# Editing a minibinder against a Salinibacter VapC toxin

The target was a type II toxin-antitoxin system VapC family toxin from Salinibacter sp.

Target sequence: MKLLLDTYTLIYALARPDDLKEPAQTELADPENEVFFTPANVWEIEIKVSIGKLERPATDVVRAAQSSFTELLISSAHAATAGQLPMHHRDPFDRVIIAQGQEEGCTIVTPDDKFPLYDVDVIDG

Starting binder sequence: NRLEGLSPEERGELESELSFMLILHIRQLKRMVAAGASDQELWDKQKDFFEIAPDIDHGDVKRAIEESFPPATARRLKRLMEEVLAYMASQ

In silico complex, binder last:
Amino acid sequence: MKLLLDTYTLIYALARPDDLKEPAQTELADPENEVFFTPANVWEIEIKVSIGKLERPATDVVRAAQSSFTELLISSAHAATAGQLPMHHRDPFDRVIIAQGQEEGCTIVTPDDKFPLYDVDVIDG
Amino acid sequence: NRLEGLSPEERGELESELSFMLILHIRQLKRMVAAGASDQELWDKQKDFFEIAPDIDHGDVKRAIEESFPPATARRLKRLMEEVLAYMASQ
């Protein structure tokens, strides 16, 4: 499978793995799965740290993600799709992740109950 | 060893983090070997791992390699690992 992590799942995989649900742990560890992270994850982390909504993890999450996973860059097609999504989810970072998942045929690993409302496969994170 | 001086909760969290990082490292090595990665590529990947996880027990890494790969591949990866560790110690 091609997996794309939402920001919560990325942080927990690399900084608090005991808090990941067992399906996410199993699928992220499986070498048959292609596991992606996105600049949208990094952008969300940095903004939330900057505005005080997230304590900066001791682990360098970006470097660990680059070592452990494949970066899925954001295209203009992803951005256009994100802008055109139905308004179930308003968070611009999550909308980009959903759009990337649709355009690239990824299953999204996320605990967020709004992701299944879109035309994308989801694994609980 | 950064485990010294940590509370039991902090030590447990770090050990859990390092354990899962090792699982992900092995996963990535399996993918690279299956794709025909060169010795240089495997050397580079292992160096990057030890840079992001400097506190990992090297015995744990060797044991994970032995348990996860056929004997010839495990010997290759462990040899490259030792070369990485020697290089890093010389810097």

Every structure and binding outcome here was computed, and none was checked by experiment.

1. E51D seemed not to matter for predicted binding. On the binder's second helix, Glu51 had rested against the target's Arg63 and formed a salt bridge with it, and the shorter Asp51 did both as well. The binder's Lys47 also came close to that like-charged arginine. The starting design remained the running best.

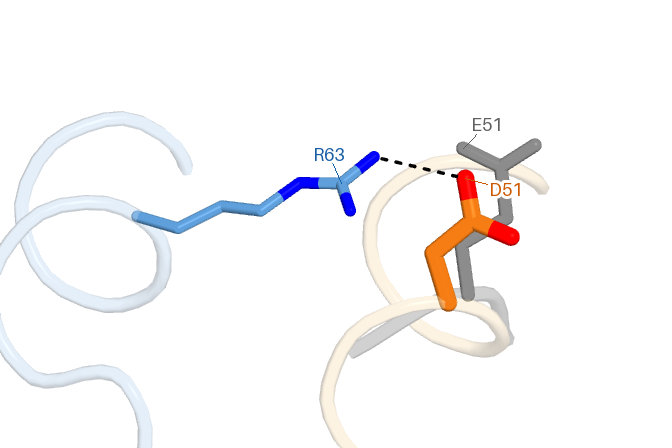
E51D beside the target's Arg63, with the old side chain in gray, the new one in orange and the target in blue. Only one of the repeated predictions is pictured each time, with dashes for its possible hydrogen bonds; a bond that most other predictions lack is treated as absent in the text.

2. E17H with R27Y was predicted to make binding far weaker. On the binder's first helix, Glu17 had hydrogen-bonded to the target's Thr59. The binder's Arg27 had bonded to the target backbone at Leu28, Asn33 and Ser68 while lying against Ala29, Asp30, Pro31 and Val35. The mutant could not be placed reliably on the target, and this pairing alone could not show which edit was responsible.

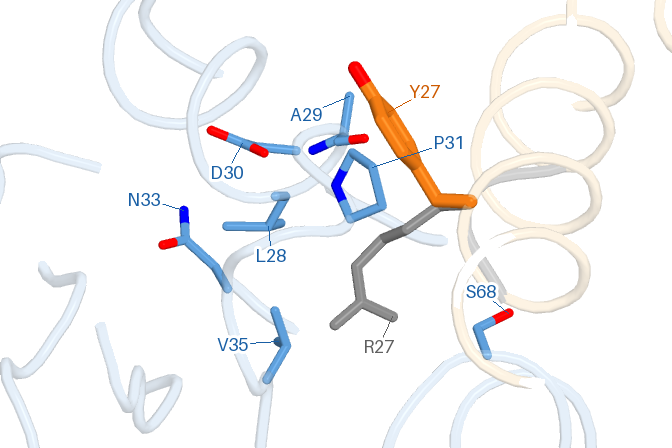
R27Y overlaid on the earlier design's pose, near the target's Leu28 to Pro31, Asn33, Val35 and Ser68.

3. For D48Y, the computed verdict was an equivalent binder. Asp48, on the second helix, had made a salt bridge with the target's Arg63 and a hydrogen bond to Ser67. Tyrosine lay against both of those residues and Gln66, and hydrogen-bonded to Gln66. The new contacts may have offset the lost charge pair, and the edit was not kept.

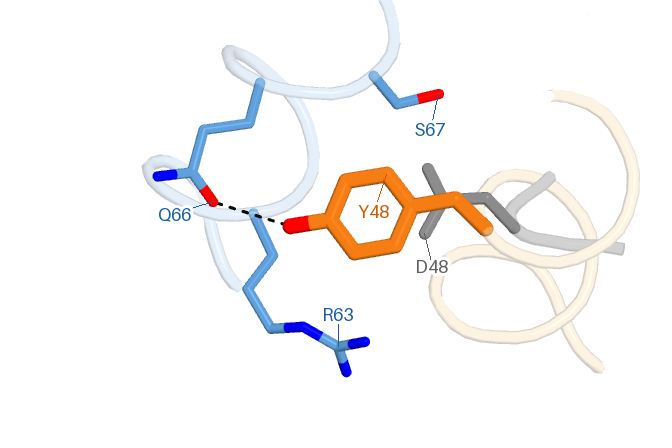
D48Y with the target's Arg63, Gln66 and Ser67.

4. Against the running best, R27L with K45R was modelled as far worse. Leucine's side chain could not supply the hydrogen bonds that the binder's Arg27 had made to the target backbone, while the second edit replaced a lysine bonded to the target's Ser67. No dependable binding arrangement emerged. Position 27 was a natural suspect, although neither edit was isolated.

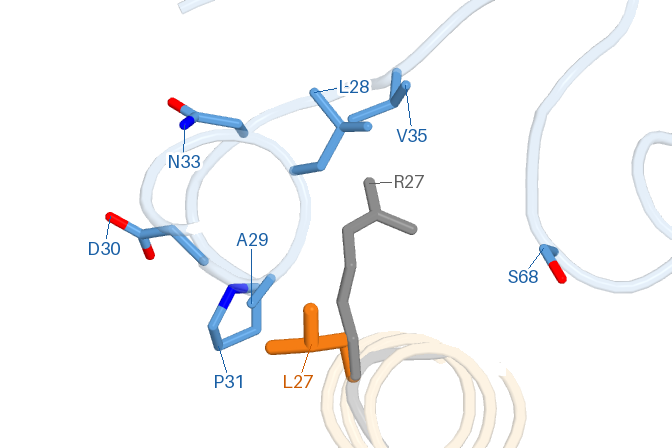
R27L overlaid on the earlier design's pose, with the target's Leu28 to Pro31, Asn33, Val35 and Ser68.

5. With R31M and E51S, predicted binding to the target was impaired. The binder's Arg31, on the first helix, had hydrogen-bonded to the target backbone at Pro31 and Asn33, whereas methionine only leaned on the target's Glu34. Ser51 made a hydrogen bond to the target's Arg63 in place of a salt bridge, and the binder's Asp48 lost its own bridge to that arginine. Either set of polar losses could have mattered, and both edits were dropped.

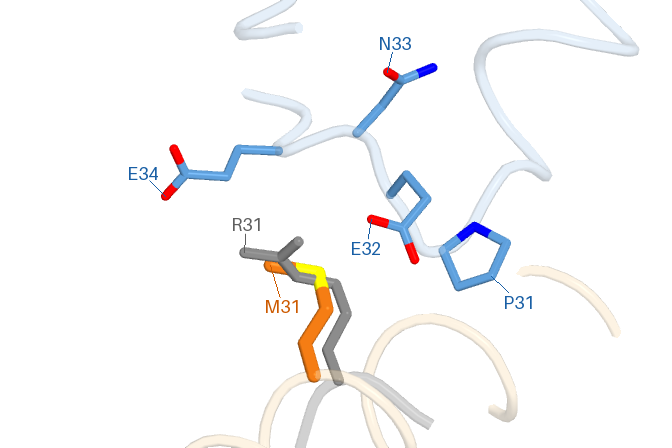
R31M beside the target's Pro31, Glu32, Asn33 and Glu34.

6. K45T appeared to hurt predicted binding. Lys45 had reached from the binder's second helix to hydrogen-bond with the target's Ser67, which threonine only grazed. The binder's Leu24 also lost contact with the target's Ser68. Threonine was probably too short to carry a hydrogen-bonding group across this gap, and lysine stayed.

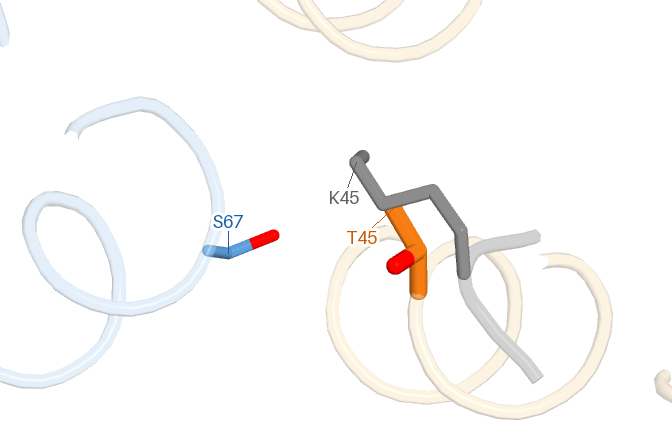
K45T with the target's Ser67.

7. On this prediction, S16K left binding about the same. Ser16, on the first helix, had hydrogen-bonded to the target's Asp18, and lysine lay against the same residue and formed a salt bridge. Charge pairs near water often add little over a hydrogen bond, which may explain the tie. The starting design was still the running best.

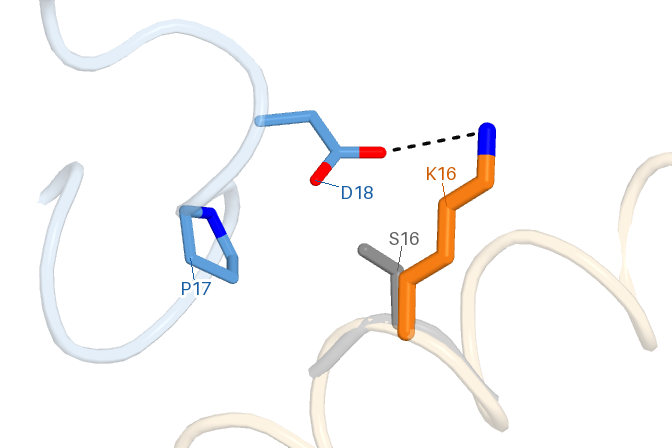
S16K beside the target's Pro17 and Asp18.

8. F20W with Q28M gave an improved binder in the prediction. On the first helix, Phe20 had touched the target's Ala13, Pro17 and Gln25. Tryptophan kept the last two contacts, reached Ala29 and, having a ring NH to donate, hydrogen-bonded to the Ala13 backbone. The binder's Gln28 had only brushed the target's Ser67 and Ser68, but methionine settled against Ser68 and Phe69. Meanwhile the binder's Lys45 switched to bonding with the target backbone at Gln66 and Ser67, and its Asp48 lost the salt bridge to the target's Arg63. Fuller packing plausibly helped, though neither edit could be credited alone. Both entered the running best.

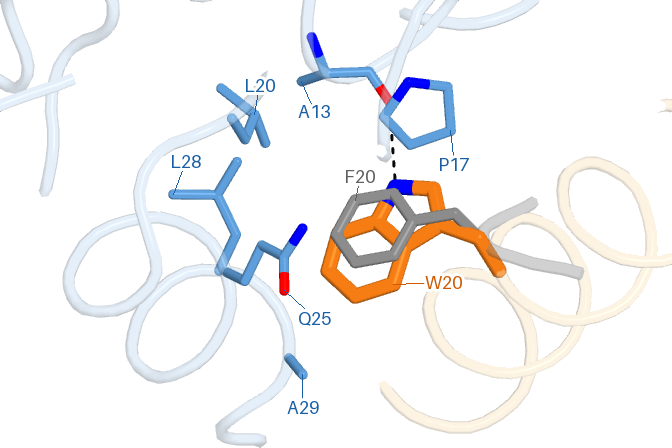
F20W among the target's Ala13, Pro17, Leu20, Gln25, Leu28 and Ala29.

9. R31K with K45T was computed to be worse than the running best. The binder's Arg31 had bonded to the target's Pro31 backbone and formed a salt bridge with Glu34. Lysine instead bonded to the target backbone at Gln66 and Phe69, while Thr45 held no lasting contact. The binder shifted on the target, and its Ser16 lost the bond to the target's Asp18. Since K45T had already hurt alone, the cost of R31K was unclear. Neither was kept.

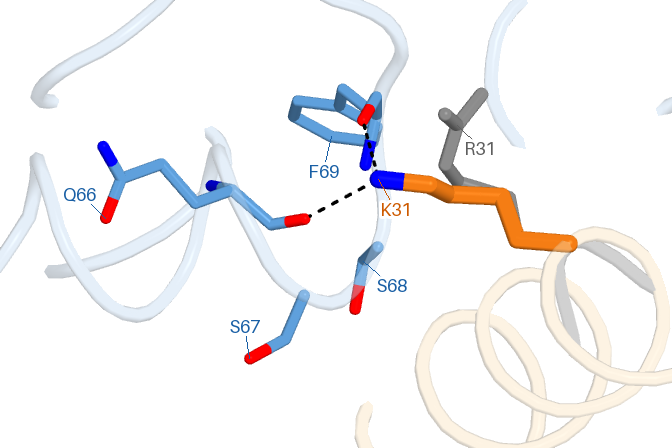
R31K with the old binder overlaid on the new pose, near the target's Gln66, Ser67, Ser68 and Phe69.

10. Under R27Y alone, predicted binding was severely impaired. Without the bonds from the binder's Arg27 to the target backbone at Leu28, Asn33 and Ser68, this mutant found no convincing placement. This time the damage belonged to one edit. A bulky, rigid ring probably could not fit here and present a hydrogen-bond donor as the flexible arginine had.

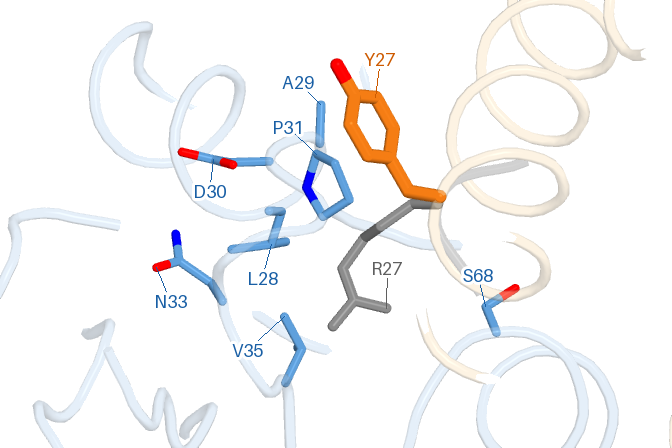
R27Y superimposed on the earlier design's pose, among the target's Leu28 to Pro31, Asn33, Val35 and Ser68.

11. W20Y seemed to make little difference to modelled binding. Tyrosine lay against the target's Ala13, Pro17 and Gln25, and hydrogen-bonded to the backbone of Gln25 where tryptophan had used that of Ala13. This suggested that either aromatic ring with a donor group could serve. Trp20 stayed in the running best.

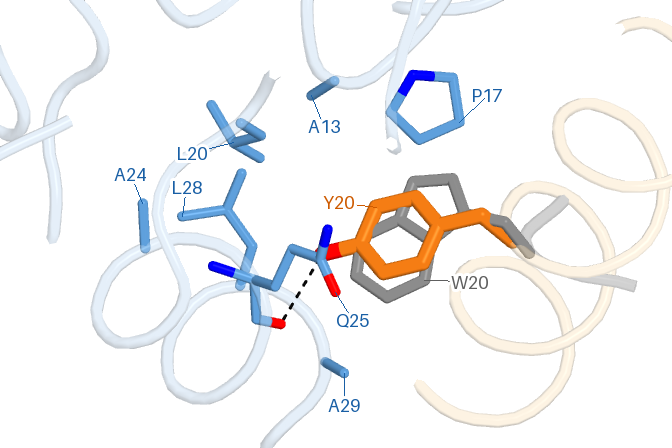
W20Y with target residues including Ala13, Pro17, Gln25 and Ala29.

12. E17Q was predicted to make binding stronger. In the running best, Glu17 had only rested on the target's Pro17. Glutamine kept that contact and added hydrogen bonds to the target's Leu14 backbone and Thr59. Its amide can donate to a backbone carbonyl, which a charged glutamate cannot, and that was the likely advantage. The edit was carried forward.

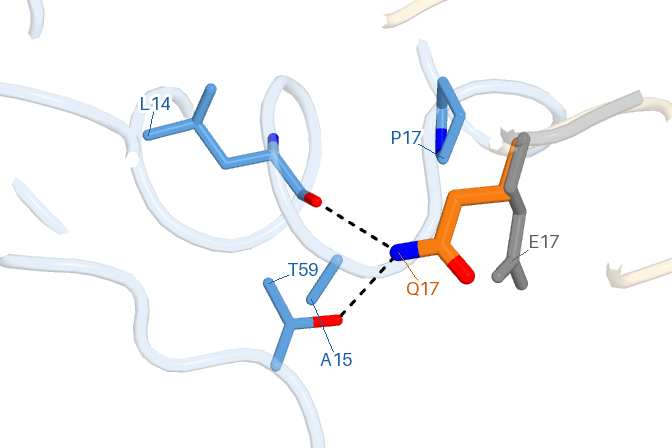
E17Q beside the target's Leu14, Ala15, Pro17 and Thr59.

13. The computed verdict on Q17H was an improved binder. Histidine kept the bond to the target's Leu14 backbone, gave up the one to Thr59, and lay against Ala15 as well as Pro17. Nearby, the binder's Trp20 gained contact with the target's Leu28, and the binder's Met21 with the target's Leu14. The ring apparently combined a donor with a closer fit, and this mutant became the running best.

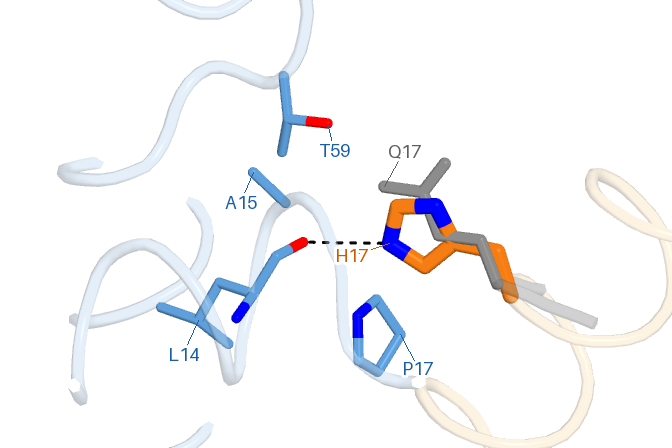
Q17H with the target's Leu14, Ala15, Pro17 and Thr59.

14. Compared with the running best, K45M came out worse in the prediction. Methionine still touched the target's Ser67, but the hydrogen bonds from the binder's Lys45 to the Gln66 and Ser67 backbone were gone. The two side chains are similar in length, so the loss pointed to lysine's amino group. Lysine was retained.

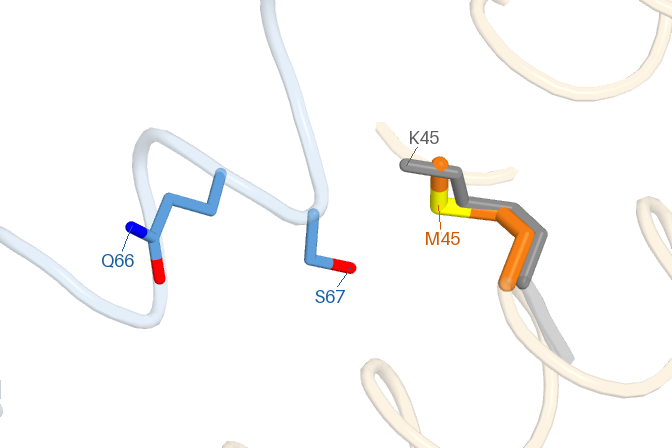
K45M beside the target's Gln66 and Ser67.

15. With R31Q, predicted binding to the target was preserved. Glutamine gave up arginine's salt bridge with the target's Glu34 but still touched that residue, and it hydrogen-bonded to the target backbone at both Pro31 and Asn33. Backbone bonding may therefore have been enough here without a positive charge. The running best kept Arg31.

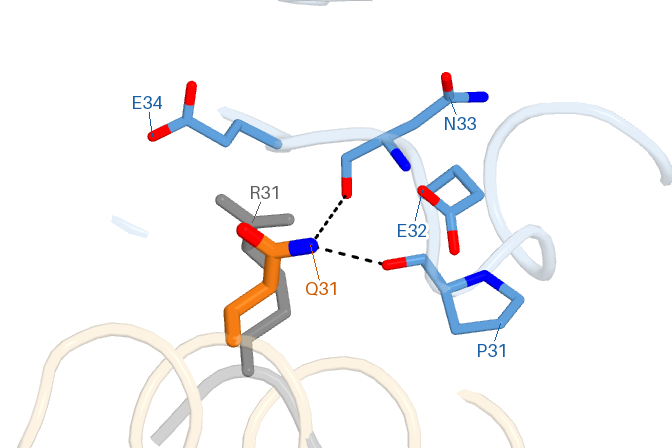
R31Q with the target's Pro31, Glu32, Asn33 and Glu34.

16. R27N seemed to help predicted binding. Arginine had bonded to the target backbone at Leu28 and Asn33 and touched several neighbours. Asparagine simply bonded to the target's Ala29 backbone and rested on Pro31, while the binder's Arg31 picked up a bond to the target's Asn33 backbone. A compact donor may have fitted more easily, though the contacts did not fully explain the gain. Asn27 joined the running best.

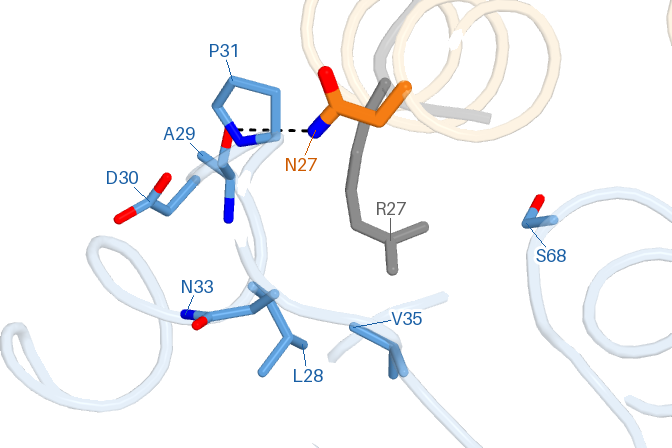
R27N among the target's Leu28 to Pro31, Asn33, Val35 and Ser68.

17. D48L with F49Y was expected to leave binding much the same. On the second helix, Asp48 by now only skimmed the target's Ser67, and leucine made fuller contact with Gln66 and Ser67. Binder position 49 hardly reached Ser67 with either ring. Both positions appeared to be peripheral, and the edits were not adopted.

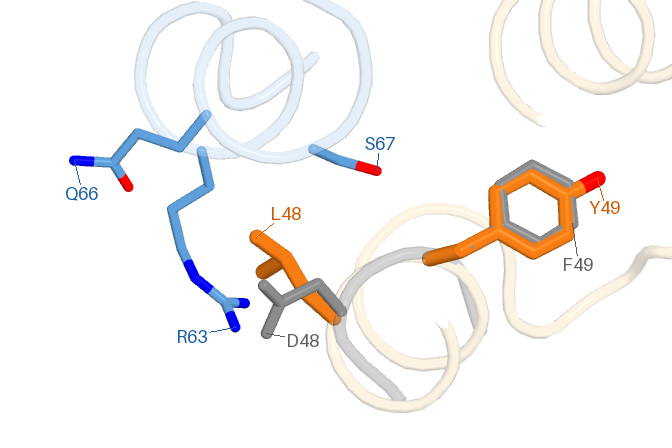
D48L and F49Y near the target's Arg63, Gln66 and Ser67.

18. N27D gave a greatly impaired binder in the prediction. Aspartate still rested on the target's Pro31 but lost the hydrogen bond to the Ala29 backbone. It has nearly the shape of asparagine, so the likely cause was chemical: a negative charge had replaced a donor beside backbone carbonyl oxygens. Asn27 stayed in the binder.

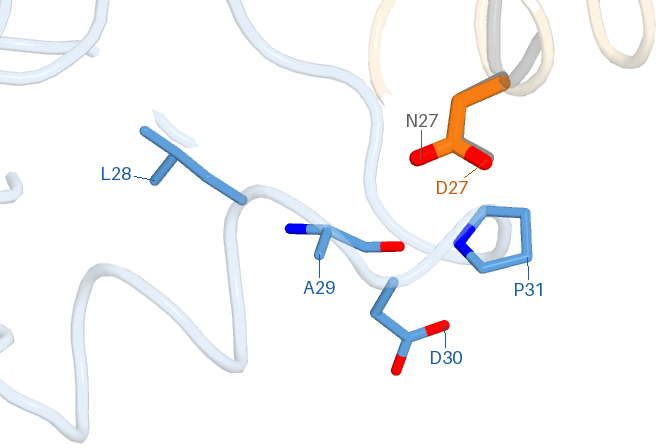
N27D beside the target's Leu28, Ala29, Asp30 and Pro31.

19. K45T, made on the updated running best, was computed to be worse. Threonine touched the target's Ser67 but made neither of lysine's bonds to the Gln66 and Ser67 backbone. New contacts elsewhere, including a bond from the binder's His25 to the target's Ser67 backbone, did not make up the difference. Short reach was again the probable cause, and the edit was dropped.

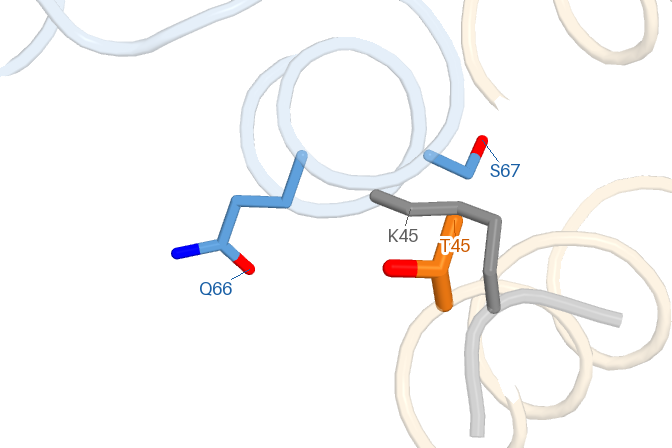
K45T with the target's Gln66 and Ser67.

The best design overall was mutant 16, which differed from the start by E17H, F20W, R27N and Q28M. It was predicted to bind far better than the starting design, with a confidently modelled interface.

Final binder sequence: NRLEGLSPEERGELESHLSWMLILHINMLKRMVAAGASDQELWDKQKDFFEIAPDIDHGDVKRAIEESFPPATARRLKRLMEEVLAYMASQ

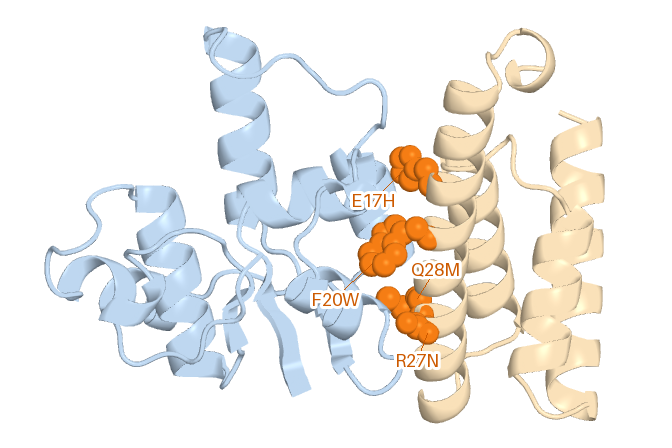
The whole final complex, with the target in pale blue, the binder in pale orange and the side chains that differ from the start as orange spheres.

Against this target, the predictions favored side chains that donate hydrogen bonds to its exposed backbone, supported by close packing. Binder position 27 was the most sensitive. Asparagine did best beside the target's Ala29 and Pro31, and arginine was workable. At binder position 17, a donor to the target's Leu14 backbone was preferred, with histidine ahead of glutamine and glutamine ahead of glutamate. Position 31 accepted arginine or glutamine near the target's Asn33, and position 45 favored lysine, with the reach and amino group to bond to the target's Gln66 and Ser67 backbone.

For packing, the predictions favored tryptophan or tyrosine at binder position 20, over the target's Pro17 and Gln25, together with methionine at position 28 against the target's Phe69, though the two contributions were never separated. The binder's Met21, Ile23, Leu24 and Ile52 supplied further nonpolar contact but were not varied. Positions 16, 48 and 49 tolerated the edits tried without a predicted gain, as did position 51 when it stayed acidic opposite the target's Arg63.

The choices to avoid, on these predictions, were aspartate or tyrosine at binder position 27 and threonine or methionine at 45. Leucine at 27, methionine or lysine at 31, arginine at 45 and serine at 51 appeared only in losing pairs, so their individual costs remained uncertain.